# Designing a minibinder against a Verrucomicrobiota response regulator

The target is a response regulator from Verrucomicrobiota, or possibly one domain of it.

Target sequence: MRVLVADDDRDMAAALADCVQACGHEVVDTVTSGGLAVIQSFARHAPDAVLLDILMPRCNGLTVCHALLSRAPKTRVIFISGSVDRVHPFVESCGSVACLSKPVSLIELRAALDAPAE

Starting minibinder: SEEMQKKMVEYFEELVEGVKELEEEAKTKEQKEVVAEVVEKFEELLKRLKKAASEEEMKEIYEASKKLLDKAYKALMQ

Predicted complex (target, then binder):
Amino acid sequence: MRVLVADDDRDMAAALADCVQACGHEVVDTVTSGGLAVIQSFARHAPDAVLLDILMPRCNGLTVCHALLSRAPKTRVIFISGSVDRVHPFVESCGSVACLSKPVSLIELRAALDAPAE
Amino acid sequence: SEEMQKKMVEYFEELVEGVKELEEEAKTKEQKEVVAEVVEKFEELLKRLKKAASEEEMKEIYEASKKLLDKAYKALMQ
């Protein structure tokens, strides 16, 4: 899959990108500069999946996800969060959305990226 | 259902905060006006959601919220 990685922590974004590549997928962009930049990169690269930090103060991941699903409702969004329970019940009911906890295990990321589309 | 509505309200409360953060991204007068309108309308949708009596009404509110957010981002990307 072609994957966009978004996390305002530059080290975390790089680590997530390495994990995506280790899973056998391509990283088309890494975005660290906020939610608007994520939307711009999505329009430019048309990724199959987006890895998105949900609780970043500067990159409100829920708002970004909500906007992405308006434009491309079938896009796979994988949230990366330290507080999965706060958004878990509703976000997971939205179909093409999954949540992973920090620290991200390679096994869990591979499973999320390789899961069949629903 | 009352459980789904409660979860959706919590989700929308977080969305409202995210939409307000977009005001910091608006630079032109036009962008500021569009984002301010979107914030106001999003807050109205949250109030409607808290009073929603049916799943059909909640679905309408959800779809409207996606269009509003798309409008805000389109204005900011110009």
């Amino acid at each position: 899959m072609r994957v966009l990685v978004a996390d305002d922590d530059r080290d975390m974004a790089a680590a997530l990108a390495d994990c995506v590549q280790a899973c056998g997928h391509e990283v088309v962009d890494t975005v660290t500069s906020g939610g608007l930049a994520v939307i711009q990169s999505f329009a430019r690269h048309a990724p199959d999946a987006v890895l998105l930090d949900i609780l970043m103060p500067r990159c409100n991941g829920l708002t970004v996800c909500h906007a992405l699903l308006s434009r491309a409702p079938k896009t796979r969004v994988i949230f990366i969060s330290g507080s999965v329970d706060r958004v878990h019940p509703f976000v997971e009911s939205c179909g093409s959305v999954a949540c992973l906890s920090k620290p991200v295990s390679l096994i869990e990321l591979r499973a999320a990226l390789d899961a069949p589309a629903e | 259902s009352e459980e789904m509505q409660k979860k959706m309200v919590e989700y929308f409360e977080e969305l409202v905060e995210g939409v307000k953060e977009l005001e910091e991204e608006a630079k032109t007068k036009e962008q500021k006006e569009v984002v301010a309108e979107v914030v106001e309308k999003f807050e109205e949708l949250l109030k409607r959601l808290k009073k929603a009596a049916s799943e059909e009404e909640m679905k309408e509110i959800y779809e409207a919220s996606k269009k509003l957010l798309d409008k805000a981002y389109k204005a900011l990307m110009q």

Every structure and binding outcome we discuss is a computational prediction, not a measurement.

## 1. p.Leu15Phe

We begin with p.Leu15Phe, and predicted affinity is lower. In the starting design, our incumbent, Leu15 on the binder's first helix rests against target Leu62, Thr63 and His66. The variant cannot be placed reliably, but an aromatic ring may be too bulky here.

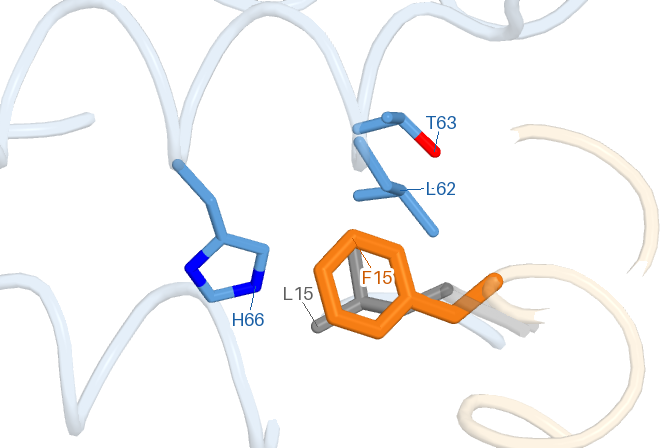
Here is p.Leu15Phe beside target Leu62, Thr63 and His66, with the old side chain gray, the new one orange and the target's residues blue. The close-ups each come from a single predicted structure, whose polar contacts are dashed; the discussion ignores those that don't recur across predictions.

## 2. p.Leu15Ile + p.Met77Glu

With p.Leu15Ile + p.Met77Glu, the modelled interaction is essentially unchanged. Isoleucine, the same size as leucine, keeps its target partners. On the binder's third helix, Glu77 retains methionine's contact with target Ile39 and trades Gln40 for a salt bridge to Arg71. The incumbent stays.

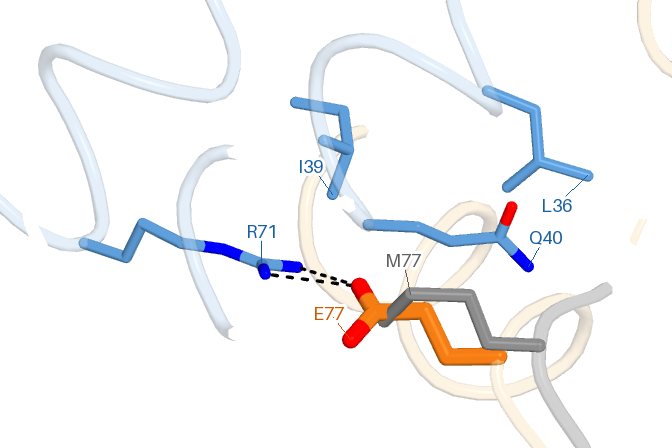
We see p.Met77Glu with target Leu36, Ile39, Gln40 and Arg71.

## 3. p.Leu15Ser + p.Asp70Glu

Next comes p.Leu15Ser + p.Asp70Glu, and the modelled interface deteriorates. Serine removes most of the hydrophobic side chain at binder position 15, while glutamate lengthens the acid that paired with target Arg71. Without a trustworthy pose, we cannot tell which matters more.

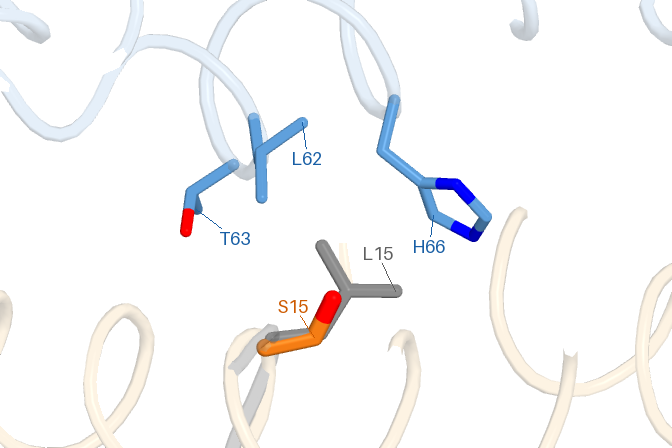
This shows p.Leu15Ser, laid onto the earlier design's pose, near target Leu62, Thr63 and His66.

## 4. p.Leu15Phe + p.Leu76Ala

The pair p.Leu15Phe + p.Leu76Ala gives lower predicted affinity. Alanine shortens the binder side chain that covered target Leu36, and the docking is uncertain. Since Phe15 is already unfavorable alone, we learn little about Ala76.

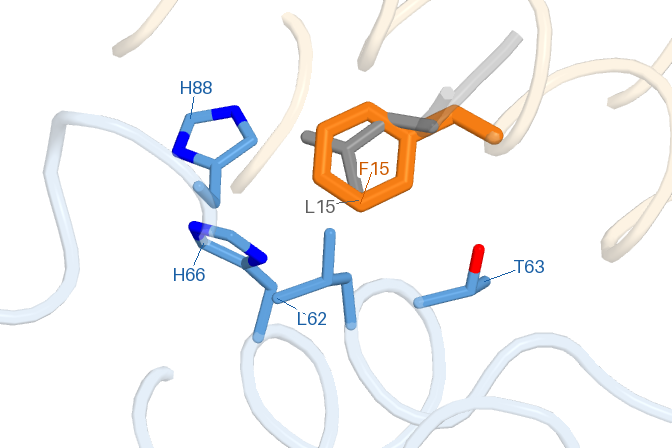
Target Leu62, Thr63, His66 and His88 are drawn with p.Leu15Phe.

## 5. p.Gly18Val + p.Tyr73Phe

Under p.Gly18Val + p.Tyr73Phe, the modelled interaction gets weaker. Binder Gly18 just grazes target Asn60 and Thr63, while Tyr73 lies against target Leu36, Ile39, Thr63 and Ala67. No dependable pose emerges. Valine may crowd the approach, though the lost tyrosine hydroxyl could also matter.

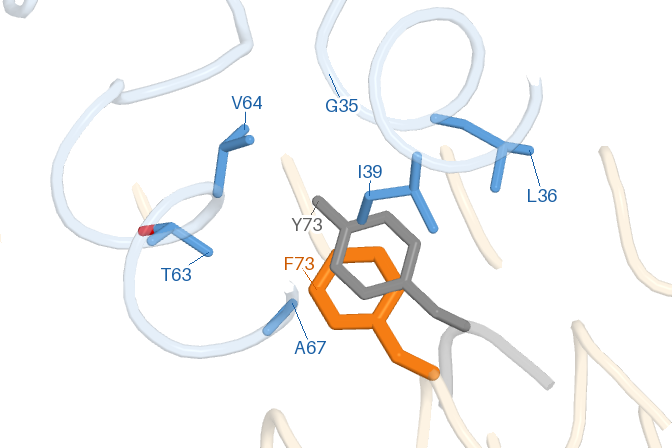
Here p.Tyr73Phe appears among target Gly35, Leu36, Ile39, Thr63, Val64 and Ala67.

## 6. p.Glu14Lys + p.Glu21Ala

Now take p.Glu14Lys + p.Glu21Ala: predicted affinity holds about level. Binder position 14 still touches target Leu62 despite the charge reversal. Position 21 swaps a faint contact with target Asn60 for one with Arg58, and binder Lys7 reaches target His88. Neither acid seems essential here, and the incumbent remains.

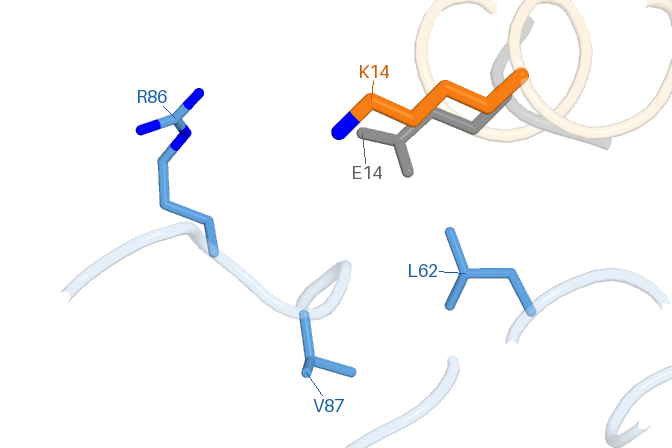
We see p.Glu14Lys with target Leu62, Arg86 and Val87.

## 7. p.Lys66Met

On its own, p.Lys66Met leaves the modelled interface much as it was. Both binder side chains lie along target His66, Leu69 and Ser70, suggesting that a long flexible chain suffices in this pose, charged or not. We keep lysine.

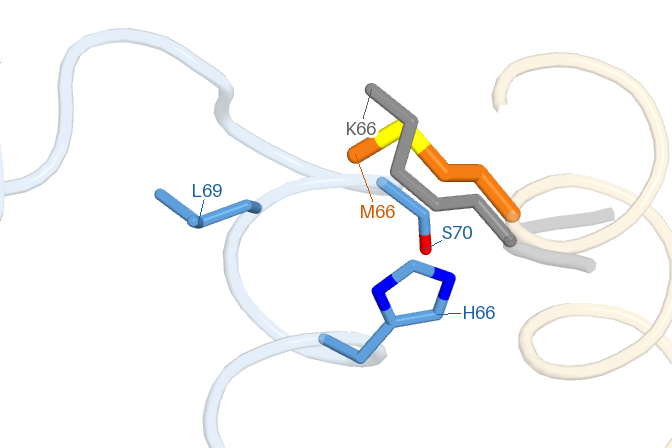
Target His66, Leu69 and Ser70 accompany p.Lys66Met.

## 8. p.Asp70Leu + p.Tyr73Phe

With p.Asp70Leu + p.Tyr73Phe, the modelled interface improves, and we have a new incumbent. Binder position 70 gives up its salt bridge to target Arg71 and instead leans on Ser70 and Arg71. Phe73 keeps target Leu36, Ile39 and Ala67 but leaves Thr63.

Elsewhere, binder Glu14 and Glu21 gain hydrogen bonds to target Asn60, Glu21 meets target Cys59, and binder Met77 loses target Ile39. Less polar side chains may suit this patch because they cost less to bury, but neither substitution can claim the credit alone.

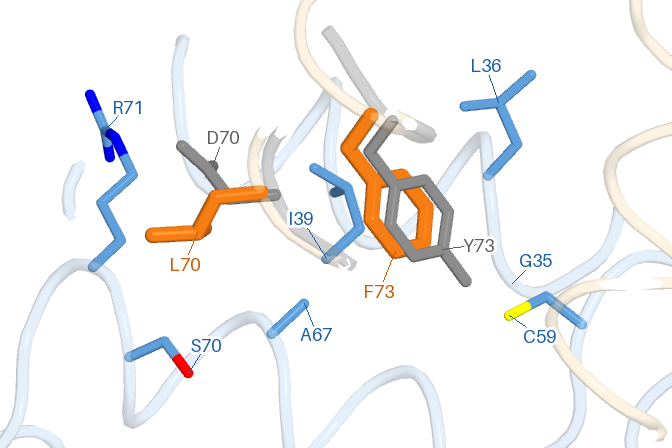
Here are p.Tyr73Phe + p.Asp70Leu with target Gly35, Leu36, Ile39, Cys59, Ala67, Ser70 and Arg71.

## 9. p.Glu25Val + p.Ser65Asn

After p.Glu25Val + p.Ser65Asn, predicted affinity is lower. Binder Glu25 lay against target Leu36 and Arg58, and binder Ser65 hydrogen-bonded to target His66. The new pose is unreliable; valine may lack reach, or asparagine may fit the bond poorly.

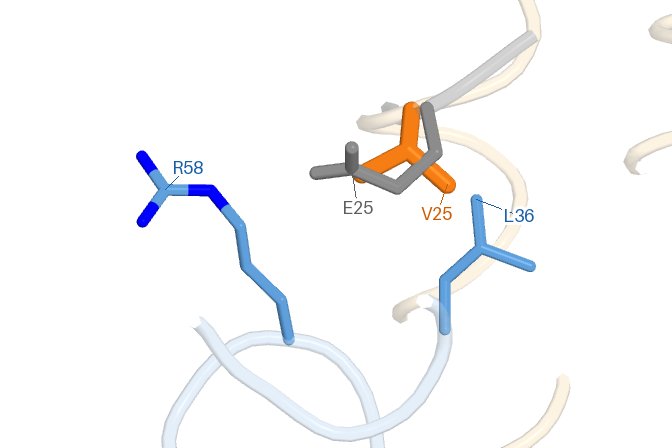
This shows p.Glu25Val beside target Leu36 and Arg58.

## 10. p.Lys66Met

We return to p.Lys66Met, and this time the modelled interaction gets weaker. The incumbent's Lys66 touches target His66 and Ser70, while the variant has no convincing placement. The contacts do not explain the difference from step 7, but tolerance apparently depends on the surrounding sequence.

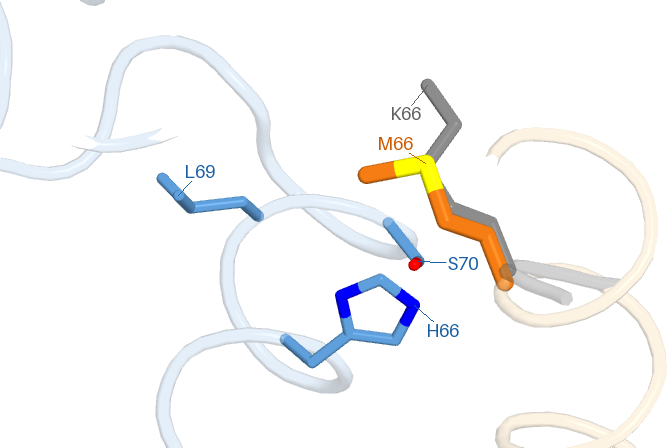
We see p.Lys66Met with target His66, Leu69 and Ser70.

## 11. p.Lys7Glu + p.Tyr11Val

For p.Lys7Glu + p.Tyr11Val, the modelled interface deteriorates. Binder position 7 keeps target Pro89. Val11 touches target His88 and Val91, but loses tyrosine's contacts with Leu62 and His66, including the hydrogen bond to the latter. Binder Tyr62 picks up target Cys94. The missing ring and hydroxyl are plausible causes, although the charge reversal may contribute.

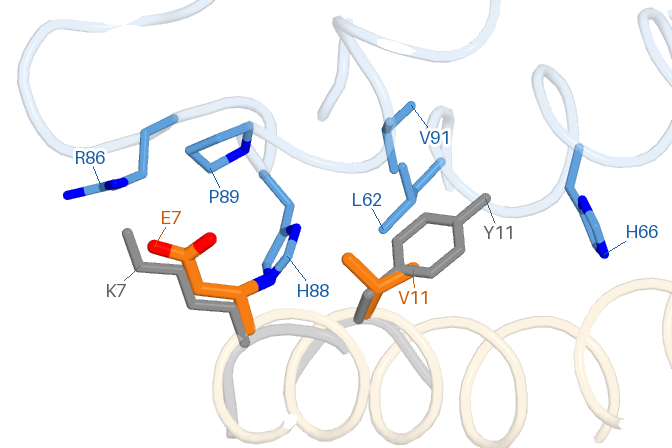
Target Leu62, His66, Arg86, His88, Pro89 and Val91 are drawn with p.Tyr11Val + p.Lys7Glu.

## 12. p.Glu25Gln + p.Met77Glu

The combination p.Glu25Gln + p.Met77Glu yields higher predicted affinity and becomes the incumbent. Binder Gln25 keeps target Leu36 and Arg58 and now hydrogen-bonds to their backbones, as an amide donor can. Position 77 moves from target Gln40 to Ala43.

Binder Leu15 gains target Leu62, binder Leu22 gains target Gly35 and Ile39, and binder Glu21 and Leu22 both release target Cys59. The benefit may come from this wider resettling as much as from either substitution.

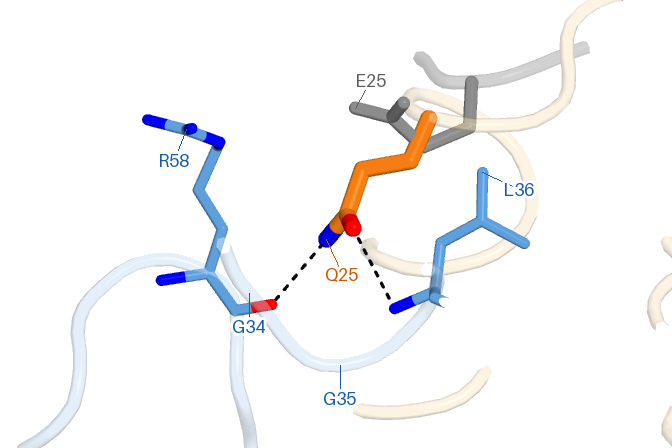
Here is p.Glu25Gln near target Gly34, Gly35, Leu36 and Arg58.

## 13. p.Lys7Arg + p.Leu15Ala

With p.Lys7Arg + p.Leu15Ala, the modelled interaction gets weaker. Binder position 7 keeps target Pro89 but loses a backbone hydrogen bond to His88. Where Leu15 met target Leu62, Thr63 and His66, alanine only brushes Thr63. Binder Met4 and Glu14 lose target Phe90 and Leu62 respectively, while binder Glu21 gains target Arg58. An underfilled position 15 would fit the earlier serine result, though neither is tested alone.

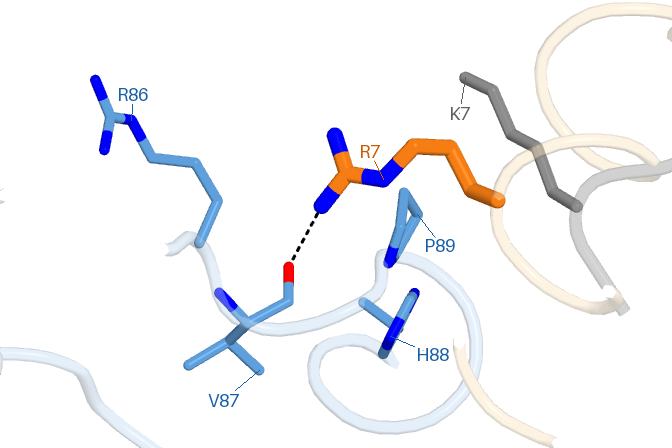
We see p.Lys7Arg with target Arg86, Val87, His88 and Pro89.

## 14. p.Leu69Gly

Next is p.Leu69Gly: the modelled interface improves, and glycine is carried forward. Binder Leu69 pressed against target His66 and Ala67; glycine merely skims these and Ser70. Binder Ser65 gains a backbone hydrogen bond to target His66, while binder Leu15 loses target Leu62 and binder Tyr62 loses target His66.

Glycine usually destabilizes a helix, so why might it help? Perhaps removing the side chain lets the two proteins' helices sit closer.

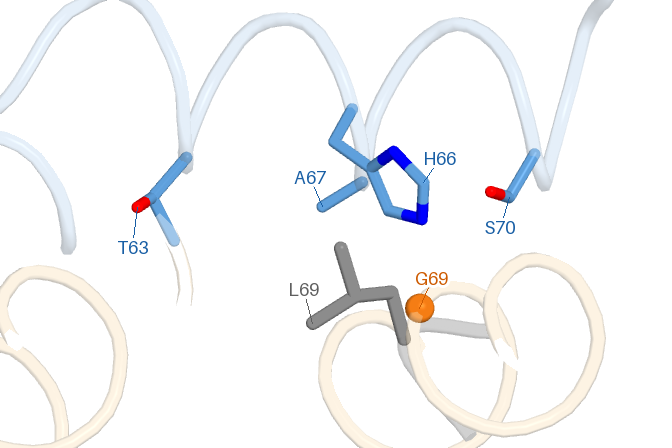
This shows p.Leu69Gly opposite target Thr63, His66, Ala67 and Ser70.

## 15. p.Phe73Glu + p.Leu76Val

Under p.Phe73Glu + p.Leu76Val, predicted affinity is far lower. By now binder Phe73 nestles among target Ile39, Phe42, Ala43, Ala67, Leu68 and Arg71, while binder Leu76 covers target Leu36 and Ile39, with a backbone hydrogen bond to Gln40. The variant cannot be positioned reliably. Burying a charge in this largely hydrophobic pocket is probably costly, and the shorter valine may add to the loss.

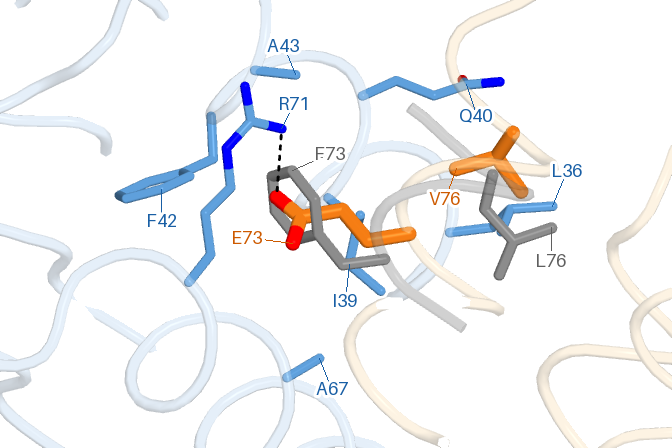
Here are p.Phe73Glu + p.Leu76Val with target Leu36, Ile39, Gln40, Phe42, Ala43, Ala67 and Arg71.

## 16. p.Gly18Asn + p.Gly69Leu

When we make p.Gly18Asn + p.Gly69Leu, the modelled interaction gets much weaker. Both binder glycines lightly touched the target, Gly18 at Asn60 and Thr63, and Gly69 at His66, Ala67 and Ser70. There is no credible pose to inspect. Restoring leucine reverses step 14, and asparagine may add crowding, as valine might have in step 5.

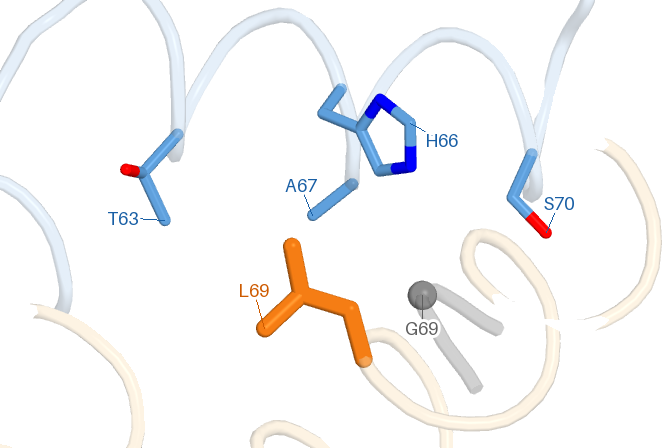
Target Thr63, His66, Ala67 and Ser70 are drawn with p.Gly69Leu.

## 17. p.Leu22Met + p.Lys27Arg

The modelled interface deteriorates with p.Leu22Met + p.Lys27Arg. Binder position 22 keeps target Ile39 but shifts from Gly35 and Leu36 to Thr63 and Val64. In the binder's loop, Lys27 rested on target Leu36, whereas arginine only grazes it and Gln40. Binder Gln25 also loses target Leu36, hydrogen bond included, while binder Glu77 gains target Ala43. Uncovering that leucine may be the main cost.

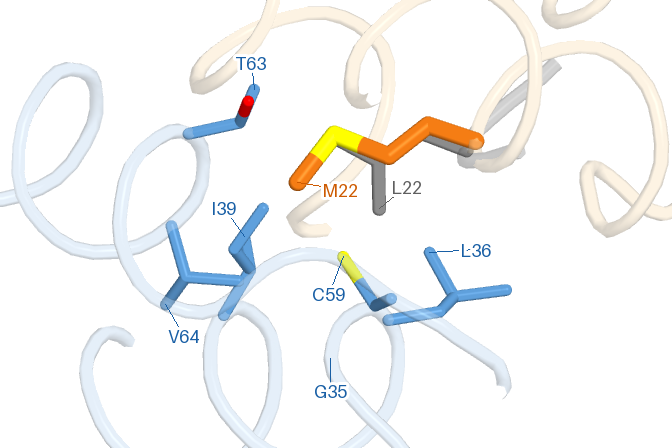
We see p.Leu22Met among target Gly35, Leu36, Ile39, Cys59, Thr63 and Val64.

## 18. p.Gln25Glu + p.Leu76Met

With p.Gln25Glu + p.Leu76Met, predicted affinity is higher, and this becomes the incumbent. Binder position 25, glutamate again, gives up its hydrogen bonds but touches target Leu36 and Arg58. Met76 keeps target Leu36 while losing Ile39 and the bond to Gln40.

Binder Glu21 gains a hydrogen bond to the backbone of target Asn60, and binder Glu77 meets target Ala43; binder Met8 and Leu22 lose target Phe90 and Gly35 respectively. These exchanges do not clearly explain the gain, though an acid near target Arg58 could help.

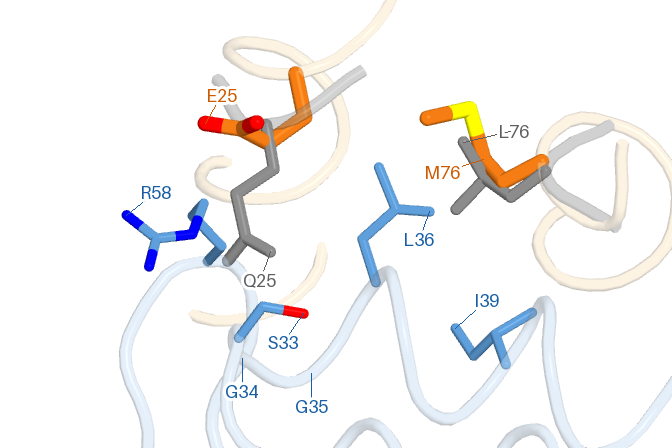
Here are p.Gln25Glu + p.Leu76Met with target Ser33, Gly34, Gly35, Leu36, Ile39 and Arg58.

## 19. p.Lys66Met + p.Met76Leu

For p.Lys66Met + p.Met76Leu, the modelled interaction gets weaker. Binder Met66 keeps the backbone hydrogen bond to target Ser70 and adds contacts with His66, Leu69 and Ser70, while binder Leu76 regains target Ile39. Binder Met8 and Tyr11 gain target Phe90 and Leu62 respectively, and binder Glu77 loses target Ala43. The added contacts leave the decline unexplained, and the incumbent stands.

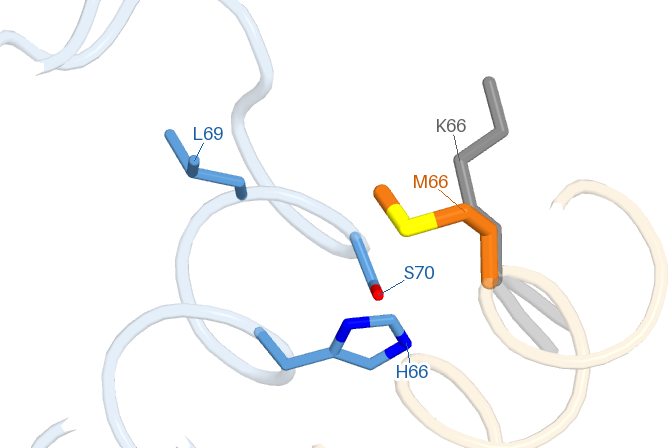
This shows p.Lys66Met beside target His66, Leu69 and Ser70.

## What this target wants

The best design comes from step 18 and carries p.Leu69Gly + p.Asp70Leu + p.Tyr73Phe + p.Leu76Met + p.Met77Glu. Its predicted affinity is far higher than the start's, and its interface is modelled with confidence.

Final minibinder: SEEMQKKMVEYFEELVEGVKELEEEAKTKEQKEVVAEVVEKFEELLKRLKKAASEEEMKEIYEASKKLGLKAFKAMEQ

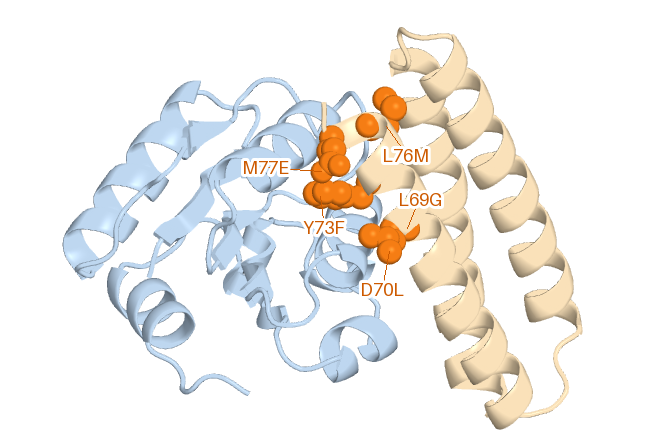
The whole final complex has the target in pale blue, the binder in pale orange and the side chains that differ from the start as orange spheres.

On the binder's third helix, the predictions favor Phe73 in the hydrophobic pocket around target Ile39, Phe42, Ala67 and Leu68, with Leu70 against target Arg71. They favor glycine at binder position 69, opposite target His66 and Ala67, and a small hydrogen-bonding Ser65 beside target His66.

On the first helix, they favor Tyr11, offering a ring and hydroxyl to target His66, and a medium aliphatic side chain at position 15. Binder Leu22, Glu25 and Met76 cover target Leu36. Binder Glu14 and Glu21 supply hydrogen bonds around target Asn60, and Glu14 forms a salt bridge with target Arg86, although both acids were replaceable early on.

The predictions argue against phenylalanine at binder position 15, leucine at 69 and, in the later designs, methionine at 66. More tentatively, because these changes come only in pairs, they disfavor a charge at 73, small side chains at 11 or 15, and added bulk at 18. Throughout, they seem to reward a close fit more than additional contacts.